The target is the small subunit of acetolactate synthase from Eubacteriales, the regulatory part of an enzyme that helps make branched-chain amino acids. The site is largely helical, with a hydrophobic patch bordered by polar side chains and a short loop. The binder is a nanobody.

Target sequence, possibly a single domain: MQKYILSVTVQNNAGVLARVSSLFGRRGYNIDSLTVSATTDPKVSRMSIIVQGDEPILEQIMKQLSKLEEVICVDHLQEEDSCCSELVFVKLKAEAGDVRDAIRQLCELYGAAIIESTERALIVELSEVPSRIDAFLDVISNFEVLEMSRSGVTAIEK

Starting nanobody: DVQLVESGGGLVQAGGSLRLSCAASGFTFKRYMMYWGRQAPGKGREWVSFITGSDGLAAYASSVKGRFTISRDNAKNTLYLQMNNLKPEDTALYYCAKGDGGKFSMENGSWGQGTQVTVSS

Modelled complex:
Amino acid sequence: MQKYILSVTVQNNAGVLARVSSLFGRRGYNIDSLTVSATTDPKVSRMSIIVQGDEPILEQIMKQLSKLEEVICVDHLQEEDSCCSELVFVKLKAEAGDVRDAIRQLCELYGAAIIESTERALIVELSEVPSRIDAFLDVISNFEVLEMSRSGVTAIEK
Amino acid sequence: DVQLVESGGGLVQAGGSLRLSCAASGFTFKRYMMYWGRQAPGKGREWVSFITGSDGLAAYASSVKGRFTISRDNAKNTLYLQMNNLKPEDTALYYCAKGDGGKFSMENGSWGQGTQVTVSS
């Protein structure tokens, strides 16, 4: 079981995201994350899709995506030849002063920022490579997580 | 069963050093964040330091940062706290604790019996 980074360049037409997502749903493919935003050309969008599987599954996914009318190109980005990043927000229950202090120290270790602070909660933010995000979330799970919002991975070839 | 046994405490002069140990058993030690807390006479418990399981990163309460060093030996299932430049206000019963998903709290954690550290002026 391996993770693959797909970069899918599409025409920015109404319904294109629905067509792409429907393909994954019909075939039962495992998606770890999907991001989509316009490129420097507002008529063209780029999707970063992280899928789990093996080489035959990857080949099938790329073949099926390439058949969609709105898809301009599909690229498999190699980890060693790519830069990738993800942003995460985590809301943490933090009423006790010692809990809040521990969270602040953890944020300093990982380069995370406390972006909101109330009497009862802290919201922390981290932007990092996926492995650092995963390590951060593993440690943050020692605290009471009220909610979490991950952007998904965005990637670009070096 | 999770067991945590602290040792290495004692009486020391201000400016001195001590090294605390915590022997752990009953769980896969390397997978968990471990931490030290302390309780001074007549005061509530406070956290002192933690060390992550996966990447071995350490953090410290502001009162001990720069003086204390937490470390772990995953082969020996042992947690350590090197305490340097000890001050009388470091006098406390020191406890180790296992991280326990959503339970980082000096009031609700699982901990050992503790080891007494007394720093004389």

Every structure here is a model, and every effect on binding comes from a calculation rather than an experiment. Residues are numbered sequentially along each chain, not by an antibody scheme.

At the start, the nanobody's CDR2 covers target L106, L109 and Y110, while CDR3 runs alongside target S141 to F143. Framework residues W47 and K65 meet the target helix between D98 and E108. Each variant is built on the parent sequence, the best nanobody up to that point, and compared with it.

## D100→E

D100 in CDR3 only grazes target N142. With glutamate here, the nanobody is predicted to bind better, and E100 joins the parent sequence. The longer side chain keeps both the charge and the marginal contact, so the interface offers no clear reason for the gain.

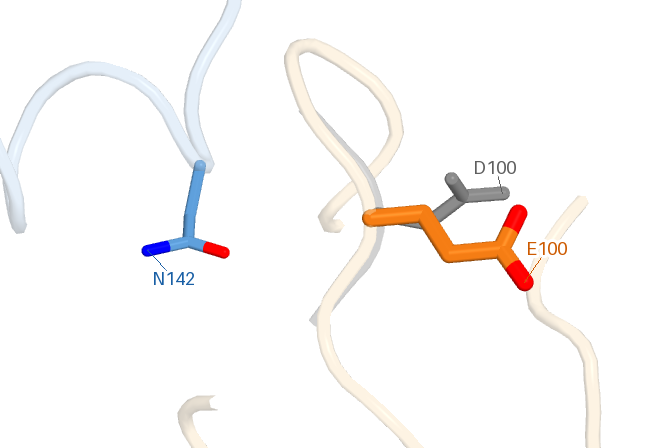
D100→E beside target N142, with the old side chain in gray, the new one in orange and the target in blue. Here and below, any dashes link polar atoms that lie close in one sampled model; the description keeps to bonds found in a majority of the models.

## D55→L/A58→S

In CDR2, D55 hydrogen-bonds to target Y110, and A58 brushes target L109. The variant ranks far lower, and the nanobody can no longer be placed reliably. Leucine cannot make the aspartate's hydrogen bond, which may matter, though the serine could share the blame.

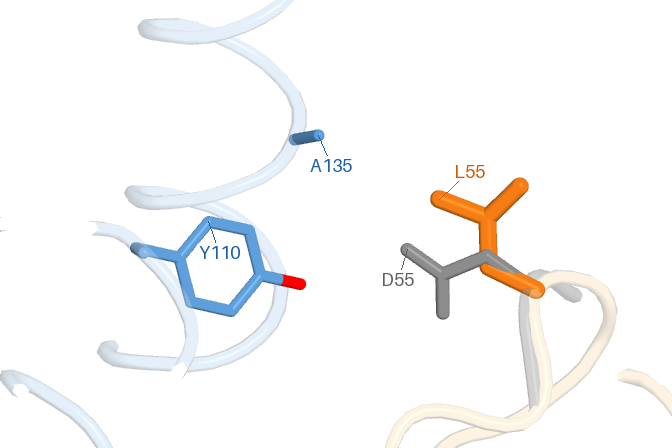
D55→L overlaid on the parent's pose, with target Y110 and A135.

## A59→W

The small A59 of CDR2 rests against target Q105 and L109. Tryptophan is predicted to impair binding severely. No convincing complex emerges, probably because an indole ring cannot fit where a methyl group meets the helix.

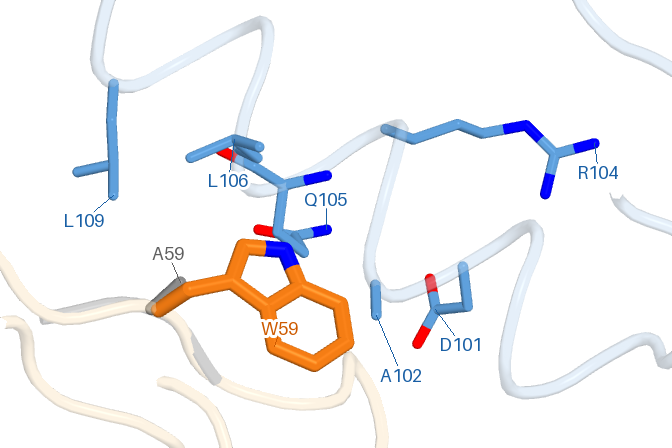
A59→W overlaid on the parent's pose, near target A102, Q105, L106 and L109.

## M33→L

M33 in CDR1 lies against target N142. The leucine variant comes out far behind in the prediction, with no dependable binding position. Both side chains are hydrophobic and similar in size, and the contacts do not explain so large a drop.

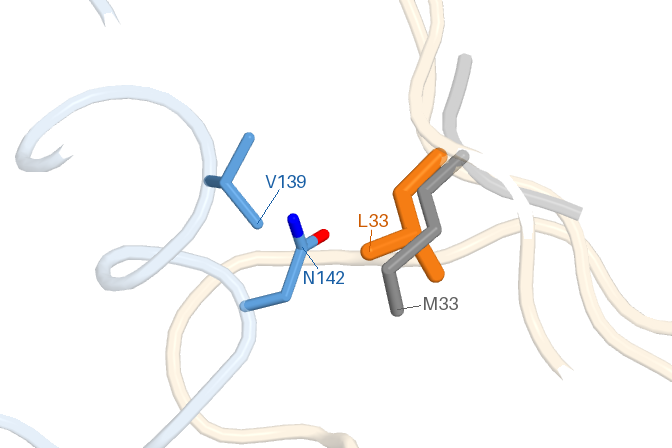
M33→L with target V139 and N142.

## F50→L/F104→M

F50 in CDR2 sits on target L106 and L109. F104 in CDR3 contacts target A102 and F143, and its backbone bonds to that of target N142. The double variant is expected to be a much weaker binder, and its placement is uncertain. Broad aromatic rings may cover this hydrophobic patch better than aliphatic chains, but the two effects cannot be separated.

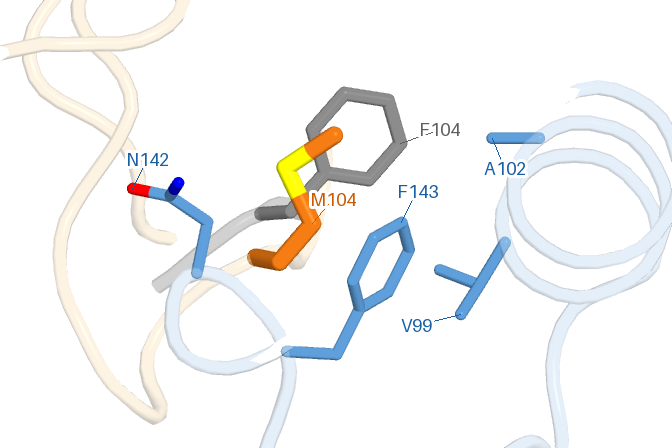
F104→M among target V99, A102, N142 and F143.

## F50→K

Here lysine alone replaces the ring lying on target L106 and L109. Predicted binding is far worse, and the model settles on no clear arrangement. The likely cost is losing nonpolar packing while pushing a charge against leucines.

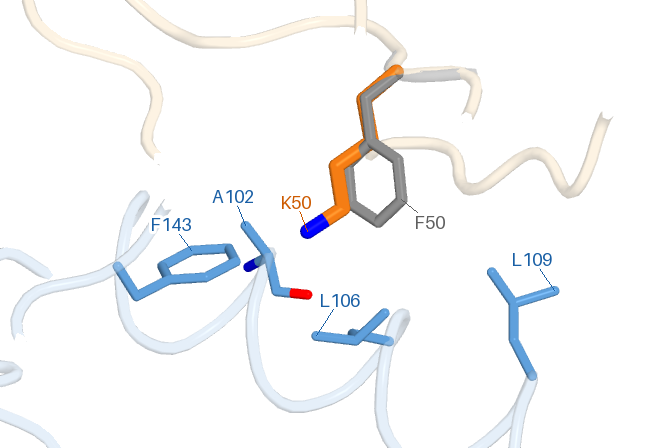
F50→K overlaid on the parent's pose, with target A102, L106, L109 and F143.

## F50→I/A59→L

The nanobody's F50 and A59 both touch target L109, and also reach target L106 and Q105, respectively. This pair of substitutions ranks far below the parent sequence, without a trustworthy complex. Both new residues are hydrophobic, which suggests that shape matters at one or both positions.

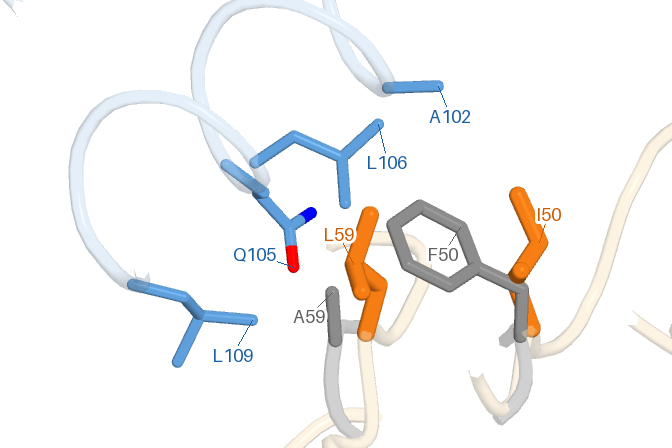
F50→I/A59→L with target A102, Q105, L106 and L109.

## M33→L/D55→E

In the parent sequence, M33 meets target N142 and D55 hydrogen-bonds to target Y110. Changing both is predicted to impair binding sharply, leaving the new contacts uncertain. Leucine alone already causes a large drop in this parent, so the result says little about glutamate.

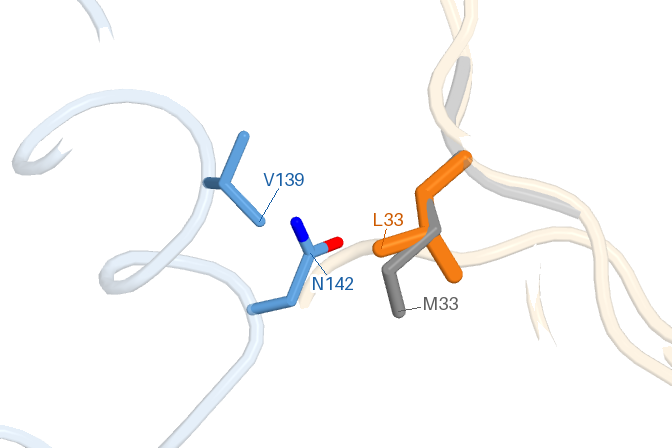
M33→L from the double variant, overlaid on the parent's pose with target V139 and N142.

## F50→P/A58→D

F50 covers target L106 and L109, while A58 just reaches the latter. With proline and aspartate, the nanobody is predicted to bind much worse, and its contacts cannot be read with confidence. Proline removes the aromatic ring and may distort the strand, while aspartate may be poorly suited to a leucine neighbor.

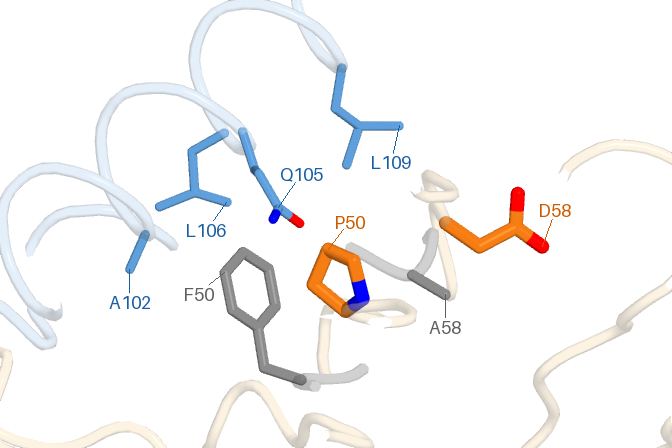
F50→P/A58→D with target A102, Q105, L106 and L109.

## G101→K

G101 in CDR3 makes glancing contact with target S141 and N142. Lysine comes out ahead in the prediction and is carried forward. It touches the same two residues just as lightly, leaving the improvement unexplained.

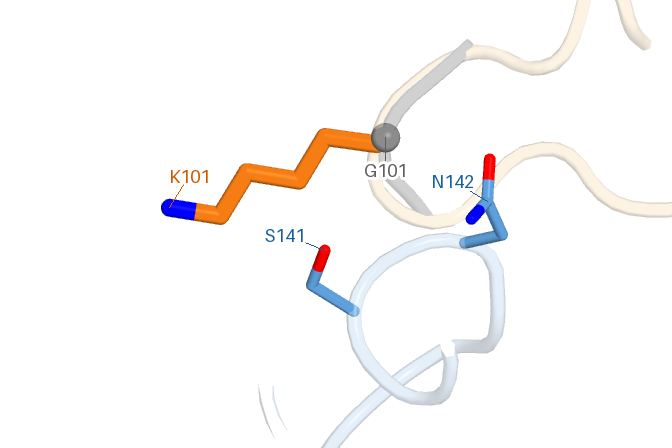
G101→K beside target S141 and N142.

## E100→Q

The nanobody's E100 sits at the fringe of target N142. Its neutral counterpart ranks about level, so the parent sequence keeps glutamate. Q100 hydrogen-bonds to N142 through its backbone, and the tie suggests that a negative charge is dispensable here.

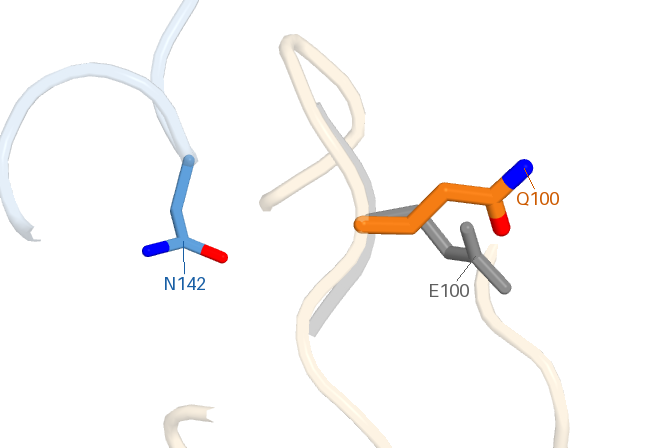
E100→Q beside target N142.

## D55→I

In the current parent, D55 only skims target Y110 and A135. The isoleucine variant is expected to be a weaker binder. I55 finds no stable contact, and although the nanobody's A59 settles against target Q105, its W47 loses a hydrogen bond to target D101. A hydrophobic residue at this edge may shift how the nanobody sits.

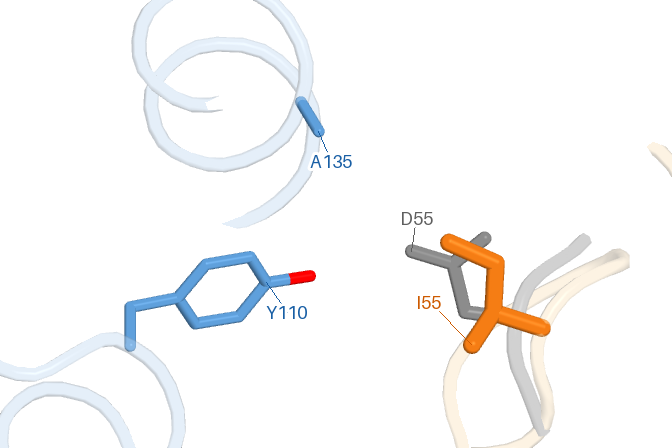
D55→I with target Y110 and A135.

## K101→R/K103→P

In CDR3, K101 brushes target S141 and N142, while K103 shares a backbone hydrogen bond with N142. The variant ranks lower. R101 grazes target D138 and S141, and P103 rests on target E144 without the backbone bond. The nanobody's F50, A59 and Y60 gain helix contacts, but W47 loses several. Proline, which lacks an amide hydrogen, is a plausible cause, though it is not tested alone.

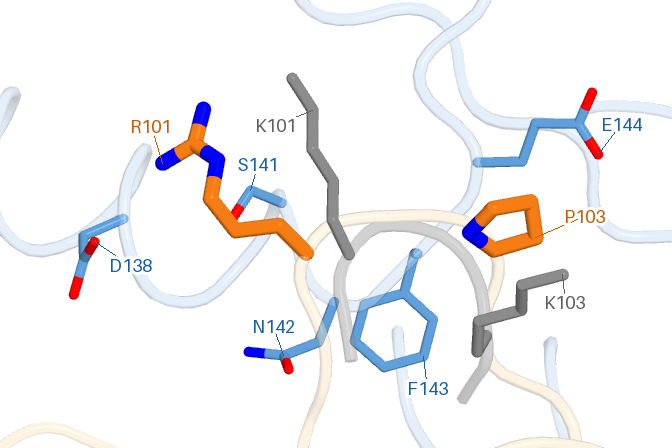
K101→R/K103→P with target D138, S141, N142 and E144.

## G102→P

G102 in CDR3 pairs its backbone with those of target S141 and N142. With proline, the nanobody is predicted to bind far worse. No reliable placement remains, probably because the rigid ring can neither donate a hydrogen bond nor match glycine's range of conformations.

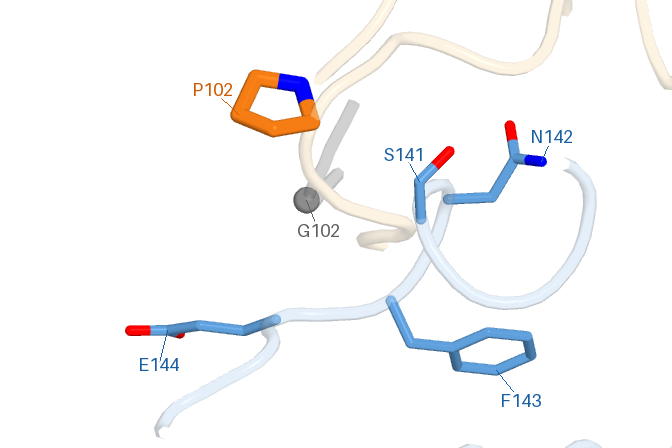
G102→P overlaid on the parent's pose, with target S141 through E144.

## L57→K/K103→R

L57 in CDR2 leans on target Y110, and K103 in CDR3 bonds to the backbone of target N142. Predicted binding is essentially unchanged, and neither substitution is kept. K57 lies along target L109 and Y110 but approaches the positive target R132, so packing and repulsion may offset each other. R103 preserves the backbone bond.

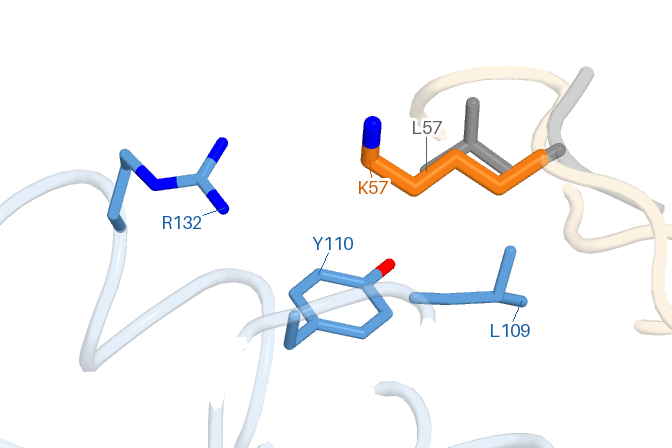
L57→K with target L109, Y110 and R132.

## M33→L/K101→R

The nanobody's M33 rests on target N142, and K101 lightly touches target S141 and N142. Together the substitutions are predicted to improve binding, and both enter the parent sequence. L33 and R101 keep those same contacts. Elsewhere in the nanobody, F104 gains packing against target N142, S105 hydrogen-bonds to target D98, and F50 loses target L109.

CDR3 may be seated better, but neither substitution can take the credit alone. Leucine fared badly when position 101 was glycine, which suggests that its effect depends on the surrounding sequence.

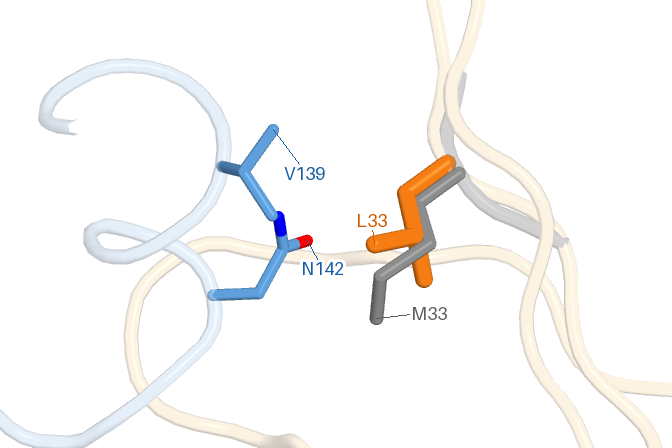
M33→L from the M33→L/K101→R variant, with target V139 and N142.

## G102→L

The nanobody's G102 still bonds to the backbones of target S141 and N142. The leucine variant ranks far lower and has no well-defined position on the target. Unlike proline, leucine retains an amide hydrogen, so the two results point to a need for glycine's small size or flexibility.

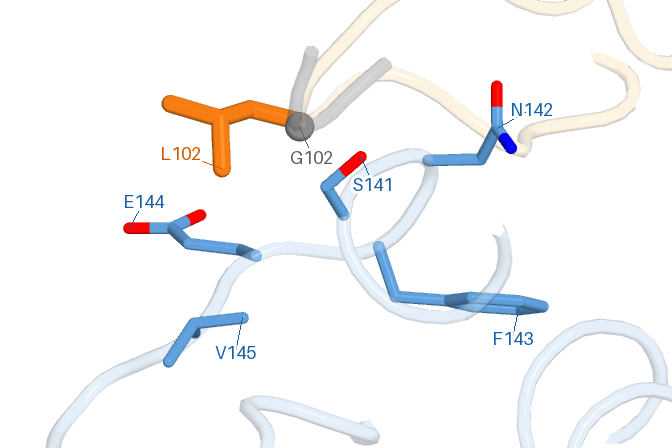
G102→L with target S141 through V145.

## What this target wants

The best nanobody carries M33→L/D100→E/G101→R. It is predicted to bind far better than the start, with moderate confidence in the modelled interface.

Final nanobody: DVQLVESGGGLVQAGGSLRLSCAASGFTFKRYLMYWGRQAPGKGREWVSFITGSDGLAAYASSVKGRFTISRDNAKNTLYLQMNNLKPEDTALYYCAKGERGKFSMENGSWGQGTQVTVSS

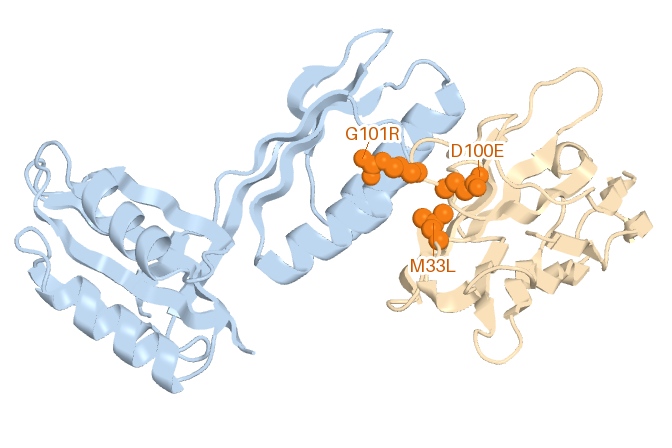
The final complex, with the target in pale blue, the nanobody in pale orange and side chains that differ from the start as orange spheres.

The predictions favor aromatic rings over the hydrophobic patch, with F50 on target L106 and F104 on target A102 and F143, although F104 is never changed alone. They also favor a CDR3 backbone that pairs with target S141 and N142, using glycine at 102 and lysine, or perhaps arginine, at 103. Framework W47, S62 and K65 supply polar contacts to the helix, but no variant tests them.

At the edges, the predictions prefer glutamate or glutamine at nanobody position 100, a long basic side chain at 101 and aspartate at 55. Leucine at 33 is favored only in the variant that also has R101. They argue against bulk at 59, hydrophobic replacements at 55, loss of the ring at 50, and proline in the stretch of CDR3 that pairs with the target backbone.